# Designing a minibinder against a lasso peptide biosynthesis B2 protein

Our target was the lasso peptide biosynthesis B2 protein from an Emticicia bacterium, or possibly one domain of it. The site spanned several strands and their neighboring helices and loops, offering a mix of hydrophobic and polar groups.

Target sequence: MPALRKRLFAEAVCTSAIVKFSLLFMPFNKVSRWLGNRNLQVSETQIPSEKDIYLVETQKALKLCDKYTPWPTECYTQALTAKILLHKRAINSVLYIGFKKGENNHFEGHAWLISQSHVITGHCDFSQYQVHSFFS

Starting binder, 71 residues: MSAEEQIREYLENGDYERLKELIVREIGGGGEPNHFALMILEAFKDSKDEDEREELAMILEYIWRAQQEQQ

The binder faced the site with helices 3 and 4. Nothing here was measured: the structures were predicted, and the effect of each change was inferred from those models. Every mutant was built on the running best and compared with it.

## 1. Leu41 to Val, Leu60 to Gln

We began with Leu41 to Val in helix 3 and Leu60 to Gln in helix 4, and predicted binding was greatly reduced. Leu41 had rested against target Lys100, and Leu60 against target Phe99 and Phe107. The mutant could not be placed reliably. A shorter side chain and a polar amide may both have weakened the packing.

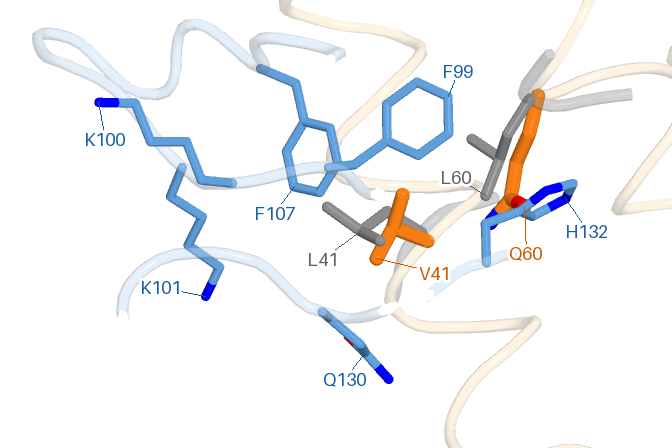
Leu41 to Val and Leu60 to Gln near target Phe99, Lys100 and Phe107, with old side chains gray, new ones orange and target residues blue. In every panel, a dashed line is a polar contact in that particular model; the description keeps to bonds found in a majority of the models.

## 2. Lys45 to Arg, Ile63 to Pro

Lys45 to Arg with Ile63 to Pro was strongly disfavored by the calculation. Lys45 had grazed target Gln130, and Ile63 had leaned on target Phe107. Again no dependable binding mode emerged. Proline, which lacks a backbone hydrogen-bond donor, plausibly disrupted helix 4, although it was not tested alone.

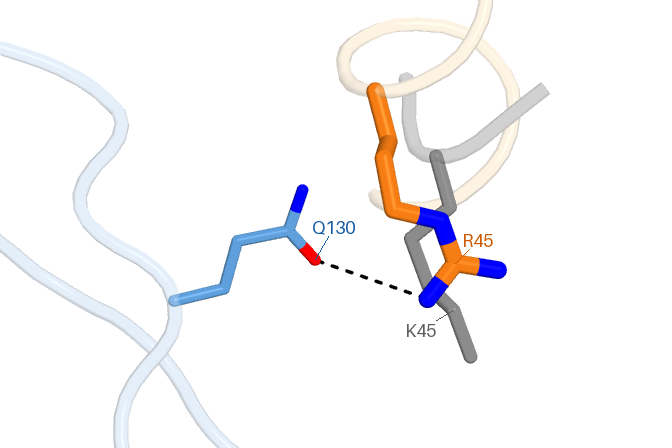
Lys45 to Arg beside target Gln130.

## 3. Phe44 to Tyr, Gln68 to Met

With Phe44 to Tyr and Gln68 to Met, predicted binding improved. In helix 3, the tyrosine kept the old ring's contacts with target Gln130 and His132. In helix 4, methionine settled against target Glu74 and Tyr76, which glutamine had only brushed. That added nonpolar contact may have helped, but the credit belonged to the pair. This became the running best.

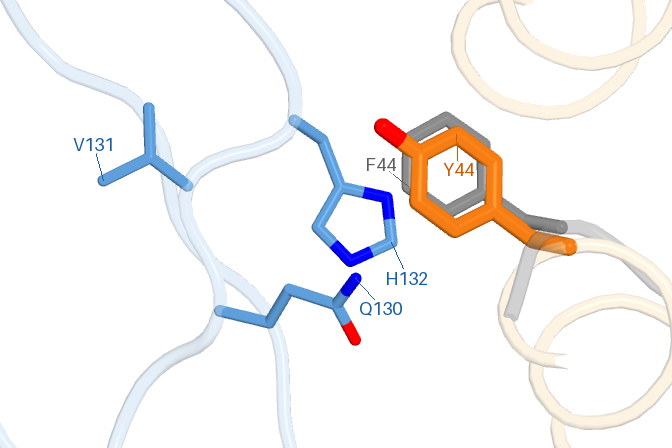
Phe44 to Tyr beside target Gln130, Val131 and His132.

## 4. Leu41 to Gln, Leu60 to Phe

The calculation strongly disfavored Leu41 to Gln with Leu60 to Phe. Gln41 left target Lys100 for Phe107 and hydrogen-bonded to Gln130 and His132, while Phe60 also reached His132. Elsewhere, binder Trp64 lost target Ala111, and binder Glu61 and Arg65 lost target Phe28. The larger ring may have nudged helix 4 out of its seat.

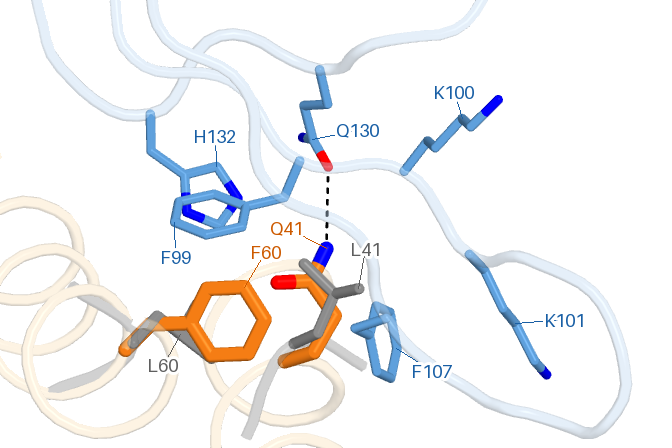
Leu41 to Gln and Leu60 to Phe among target Phe99, Lys100, Phe107, Gln130 and His132.

## 5. Tyr44 to Met, Lys45 to Leu

Tyr44 to Met plus Lys45 to Leu sharply reduced predicted binding. Met44 kept target His132 but lost Gln130, which Leu45 now lay against. So modest an exchange of contacts did not explain so large a drop.

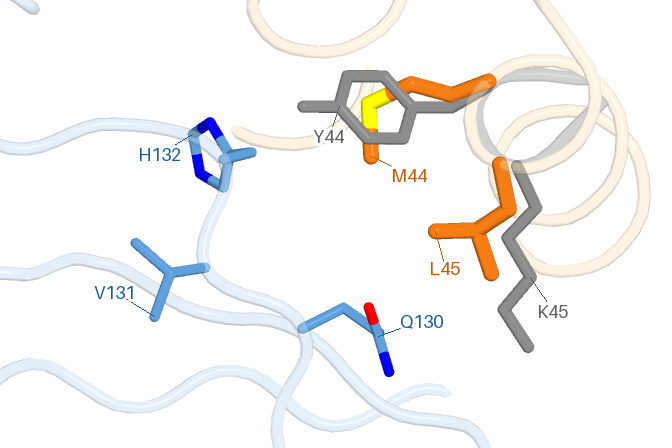
Tyr44 to Met and Lys45 to Leu near target Gln130, Val131 and His132.

## 6. Arg65 to Phe

A single change in helix 4, Arg65 to Phe, was favored by the calculation. Arginine had hydrogen-bonded to the backbone of target Leu23 and touched Phe28. Phenylalanine gave up that bond but lay against both Phe28 and Tyr76. This largely nonpolar patch probably suited a neutral side chain better than a charged one. We carried Phe65 forward.

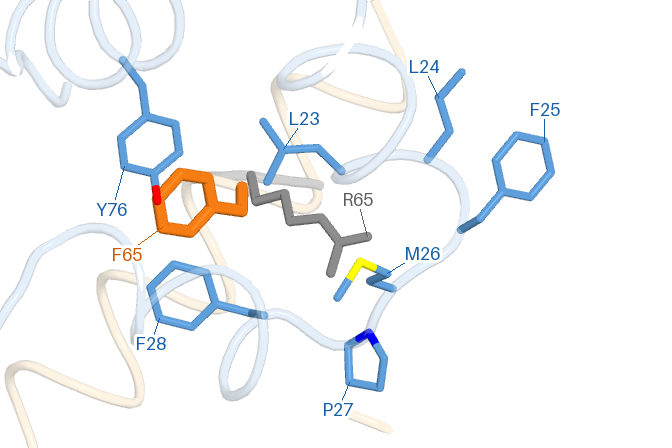
Arg65 to Phe near target Leu23, Phe28 and Tyr76.

## 7. Met58 to Lys, Ile63 to Gly

Predicted binding fell with Met58 to Lys and Ile63 to Gly, both in helix 4. Methionine had lain along target Arg38, and lysine brought a like charge to that spot. Glycine lost isoleucine's contact with target Phe107. Repulsion, lost packing or a floppier helix could each have contributed.

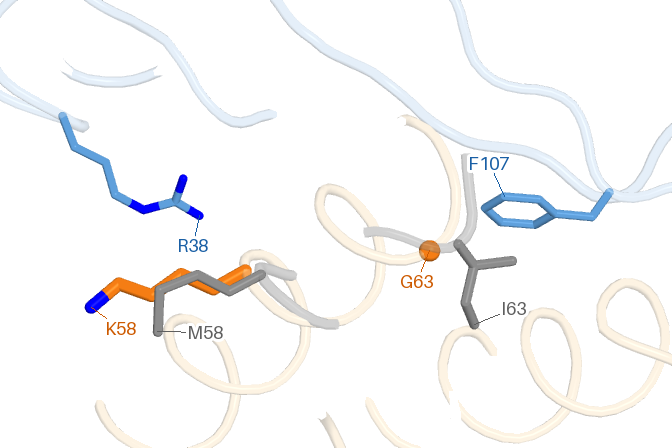
Met58 to Lys and Ile63 to Gly with target Arg38 and Phe107.

## 8. Leu38 to Asp, Lys45 to Arg

Leu38 to Asp with Lys45 to Arg, both in helix 3, was disfavored by the calculation. Leucine had touched target Lys101, Asn105 and Phe107, whereas aspartate retained only Lys101, without a salt bridge. Arg45 skimmed target Gln130 just as lysine had, so lost hydrophobic contact at position 38 seemed the likelier cause.

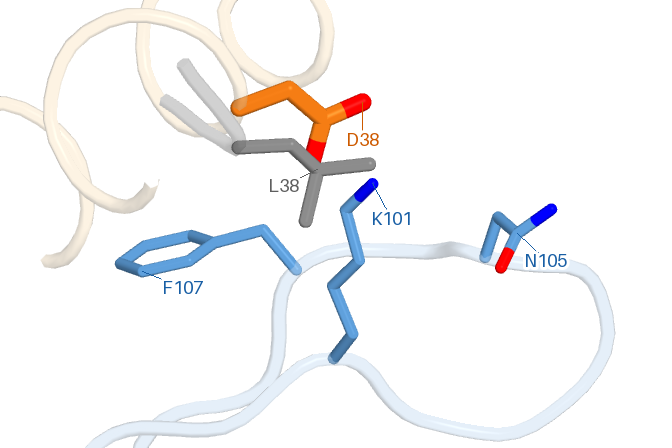
Leu38 to Asp near target Lys101, Asn105 and Phe107.

## 9. Leu38 to Tyr, Glu61 to Asp

Leu38 to Tyr and Glu61 to Asp together reduced predicted binding. Tyr38 kept only target Phe107. In helix 4, Asp61 preserved the salt bridge to target Arg38 and the hydrogen bond to Ser133, and added one to His132, but no longer reached Ile97 or Phe99. The polar gain apparently did not repay the lost packing.

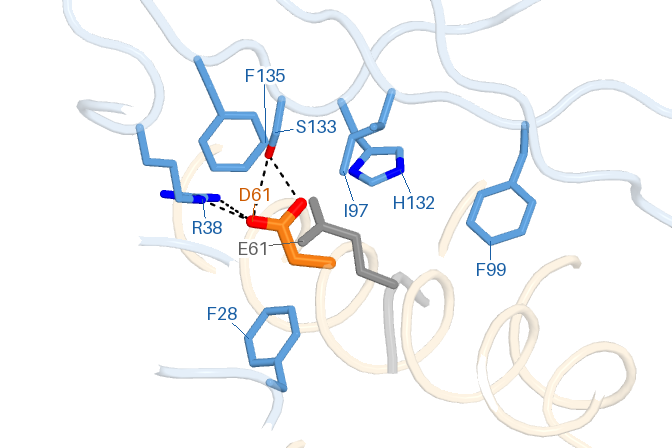
Glu61 to Asp among target Arg38, Ile97, Phe99, His132 and Ser133.

## 10. Glu61 to Arg, Trp64 to Glu

For Glu61 to Arg with Trp64 to Glu, predicted binding dropped steeply. Reversing the charge at 61 removed the salt bridge to target Arg38. Trp64, in helix 4, had nestled among target Cys75, Tyr76, Ile97, Phe99, Gly109, His110 and Ala111. Glutamate hydrogen-bonded to Tyr76 and the Gly109 backbone but lost the other contacts, and the binder shifted. Either loss could have been costly.

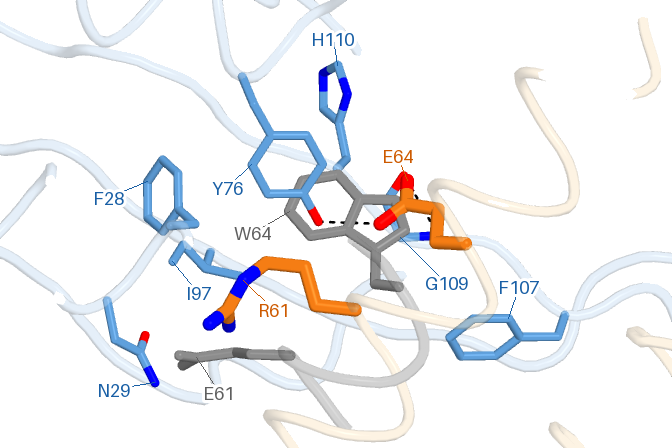
Trp64 to Glu and Glu61 to Arg near target Phe28, Tyr76, Ile97 and Gly109.

## 11. Tyr44 to Asn, Trp64 to Leu

The calculation disfavored Tyr44 to Asn with Trp64 to Leu. Asn44 lost target His132 and found no stable partner. Leu64 touched target Ile97, Phe99 and His132 but gave up the rest of tryptophan's pocket, and the binder moved. Leucine may have been too small for that space.

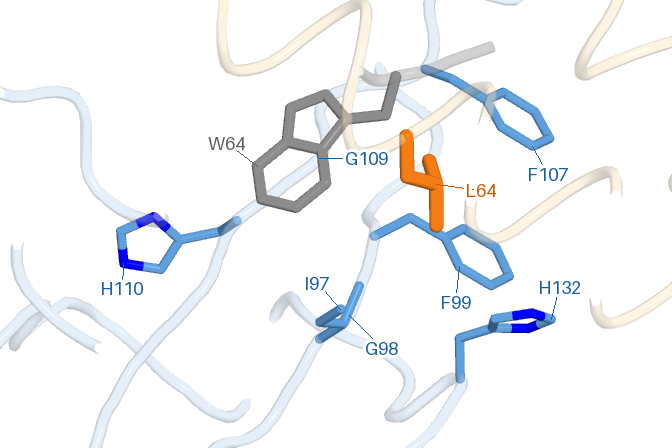
Trp64 to Leu near target Ile97, Phe99, Gly109 and His132.

## 12. Leu60 to Ile, Phe65 to Met

Leu60 to Ile with Phe65 to Met greatly reduced predicted binding. Ile60 still met target Phe99 and Phe107, and Met65 kept Phe28 and Tyr76 while adding Leu23. Binder Trp64, however, lost target Ala111. Isoleucine's branching near the backbone might have disturbed the fit, but the contacts explained little.

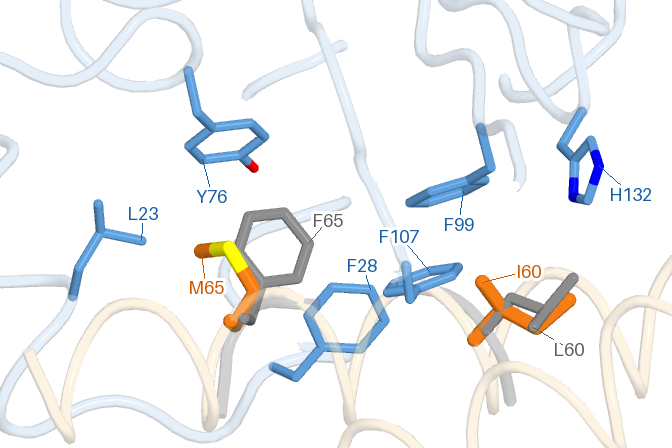
Leu60 to Ile and Phe65 to Met with target Leu23, Phe28, Tyr76, Phe99 and Phe107.

## 13. Ala37 to Gly, Glu69 to Ala

Ala37 to Gly in helix 3 and Glu69 to Ala in helix 4 improved predicted binding. Gly37 had less contact with target Phe107, and Ala69 grazed Leu24 as well as Leu23. Binder Asn34 gained a hydrogen bond to target His106 and binder Leu41 reached Phe99, though binder Phe65 left Tyr76. Trimming may have allowed a closer fit, or removing a charge beside the leucines may have helped. Both changes entered the running best.

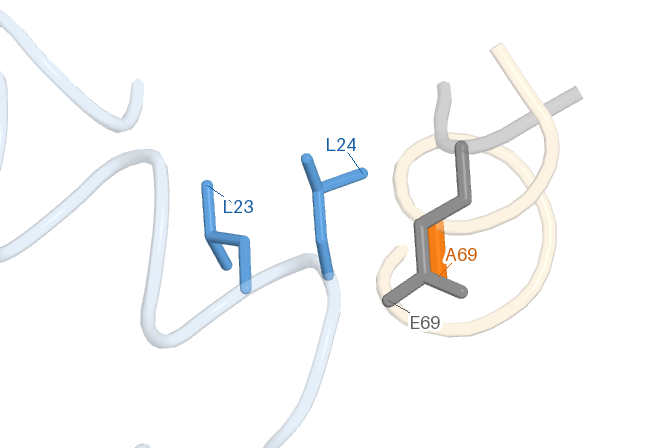
Glu69 to Ala beside target Leu23 and Leu24.

## 14. Tyr44 to Leu, Glu61 to Asp

Tyr44 to Leu with Glu61 to Asp was heavily disfavored by the calculation. Tyrosine had by now settled against target Val131, whereas leucine touched His132. Asp61 again kept target Arg38 and Ser133 but lost Phe99, suggesting that glutamate's length mattered alongside its charge.

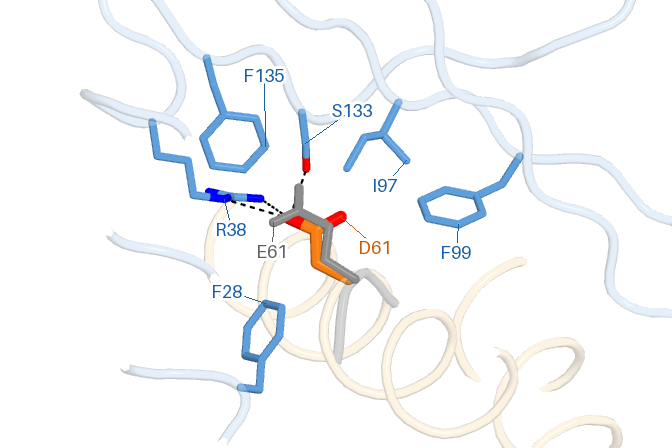
Glu61 to Asp near target Arg38, Phe99 and Ser133.

## 15. Tyr44 to Phe, Phe65 to Arg

Tyr44 to Phe and Phe65 to Arg restored the starting residues, and predicted binding was much reduced. Position 44 moved from target Val131 to His132. Phe65 had come to cover target Leu23, Pro27, Phe28 and Val31, and arginine kept only Phe28. This fitted the earlier single change at 65, although position 44 may have contributed.

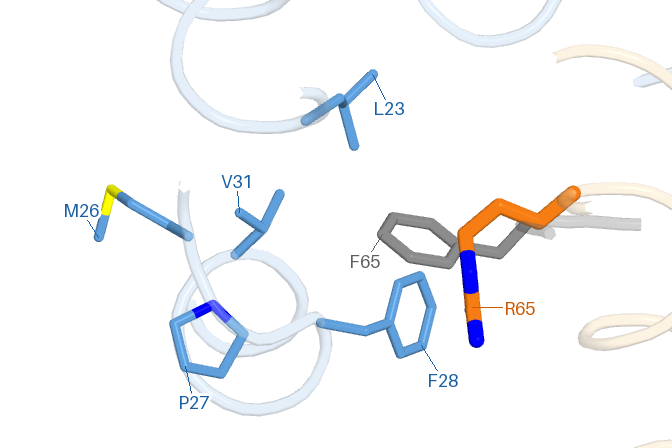
Phe65 to Arg near target Leu23, Pro27, Phe28 and Val31.

## 16. Leu60 to Phe

On its own, Leu60 to Phe was strongly disfavored by the calculation. The ring kept target Phe99 and Phe107 and added His132, but binder Gln67 lost its hydrogen bond to the Phe107 backbone. Extra contact did not mean a better fit, and this space appeared to want leucine's particular shape.

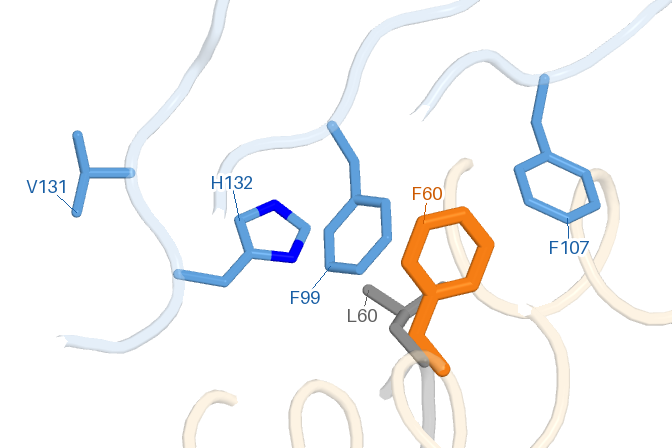
Leu60 to Phe among target Phe99, Phe107 and His132.

## 17. Tyr44 to Ile, Glu54 to Gln

Tyr44 to Ile with Glu54 to Gln left predicted binding essentially unchanged. Ile44 traded target Val131 for His132. In helix 4, Gln54 still touched target Arg38 but lost the salt bridge and a hydrogen bond to Asn39. A new hydrogen bond from binder Arg53 to target His132 may have compensated. The running best stayed as it was.

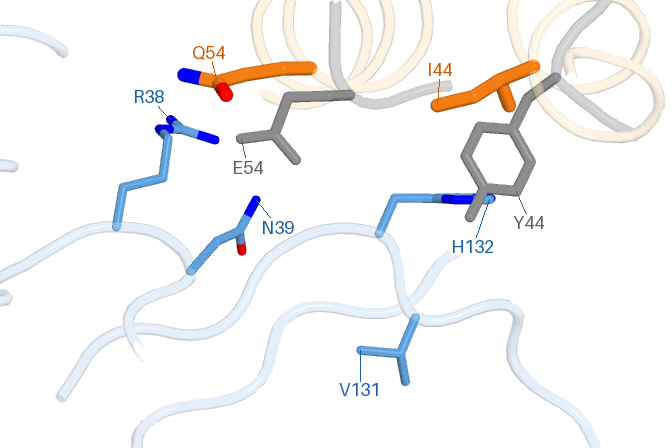
Glu54 to Gln and Tyr44 to Ile with target Arg38, Asn39, Val131 and His132.

## 18. Phe65 to Gln

The calculation was about neutral toward Phe65 to Gln. Glutamine kept target Pro27 and Phe28, and hydrogen-bonded to the backbone of Leu23, Met26 and Phe28. Those bonds plausibly offset the lost hydrophobic contact, so a ring was not the only option here. We retained Phe65.

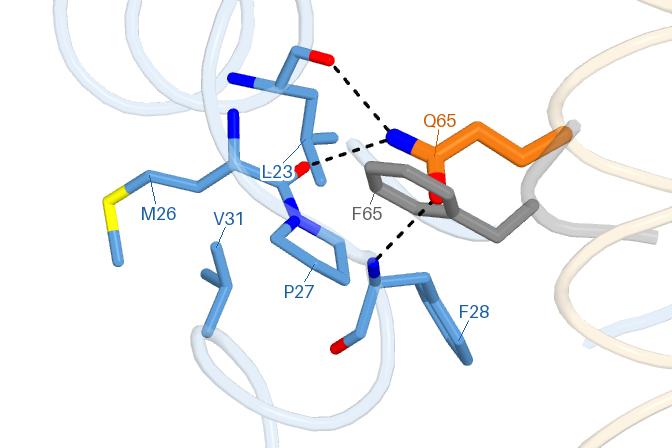
Phe65 to Gln near target Leu23, Met26, Pro27 and Phe28.

## What the predictions favored

The best design was mutant 13, carrying Ala37 to Gly, Phe44 to Tyr, Arg65 to Phe, Gln68 to Met and Glu69 to Ala. Its predicted binding was greatly improved over the start, and its interface was modelled with confidence.

Final sequence: MSAEEQIREYLENGDYERLKELIVREIGGGGEPNHFGLMILEAYKDSKDEDEREELAMILEYIWFAQMAQQ

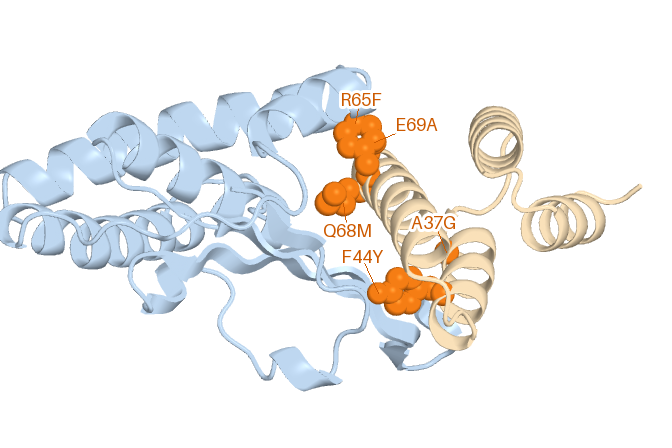
The final complex, with the target pale blue, the binder pale orange and side chains that differ from the start as orange spheres.

The predictions favored a hydrophobic center on the binder: tryptophan at 64 in the pocket around target Tyr76, Ile97 and Phe99, with Leu38, Leu41, Leu60 and Ile63 covering the Phe99 and Phe107 region. Leucine at 60 had direct support from a single change, while the evidence for the others came from paired changes.

Around that center, they favored glutamate at 61, long enough to touch target Phe99 while pairing with Arg38. Position 65 suited phenylalanine or backbone-bonding glutamine better than arginine. Tyr44, Met68, Gly37 and Ala69 were favored only in pairs, and Ile44 was tolerated alongside Gln54. Binder Asn34 and Gln67 bonded to the target backbone around Phe107 but were never varied.

The calculations argued against bulk at 60 and, less directly, against shrinking Trp64, placing positive charge near target Arg38, or putting proline or glycine at 63.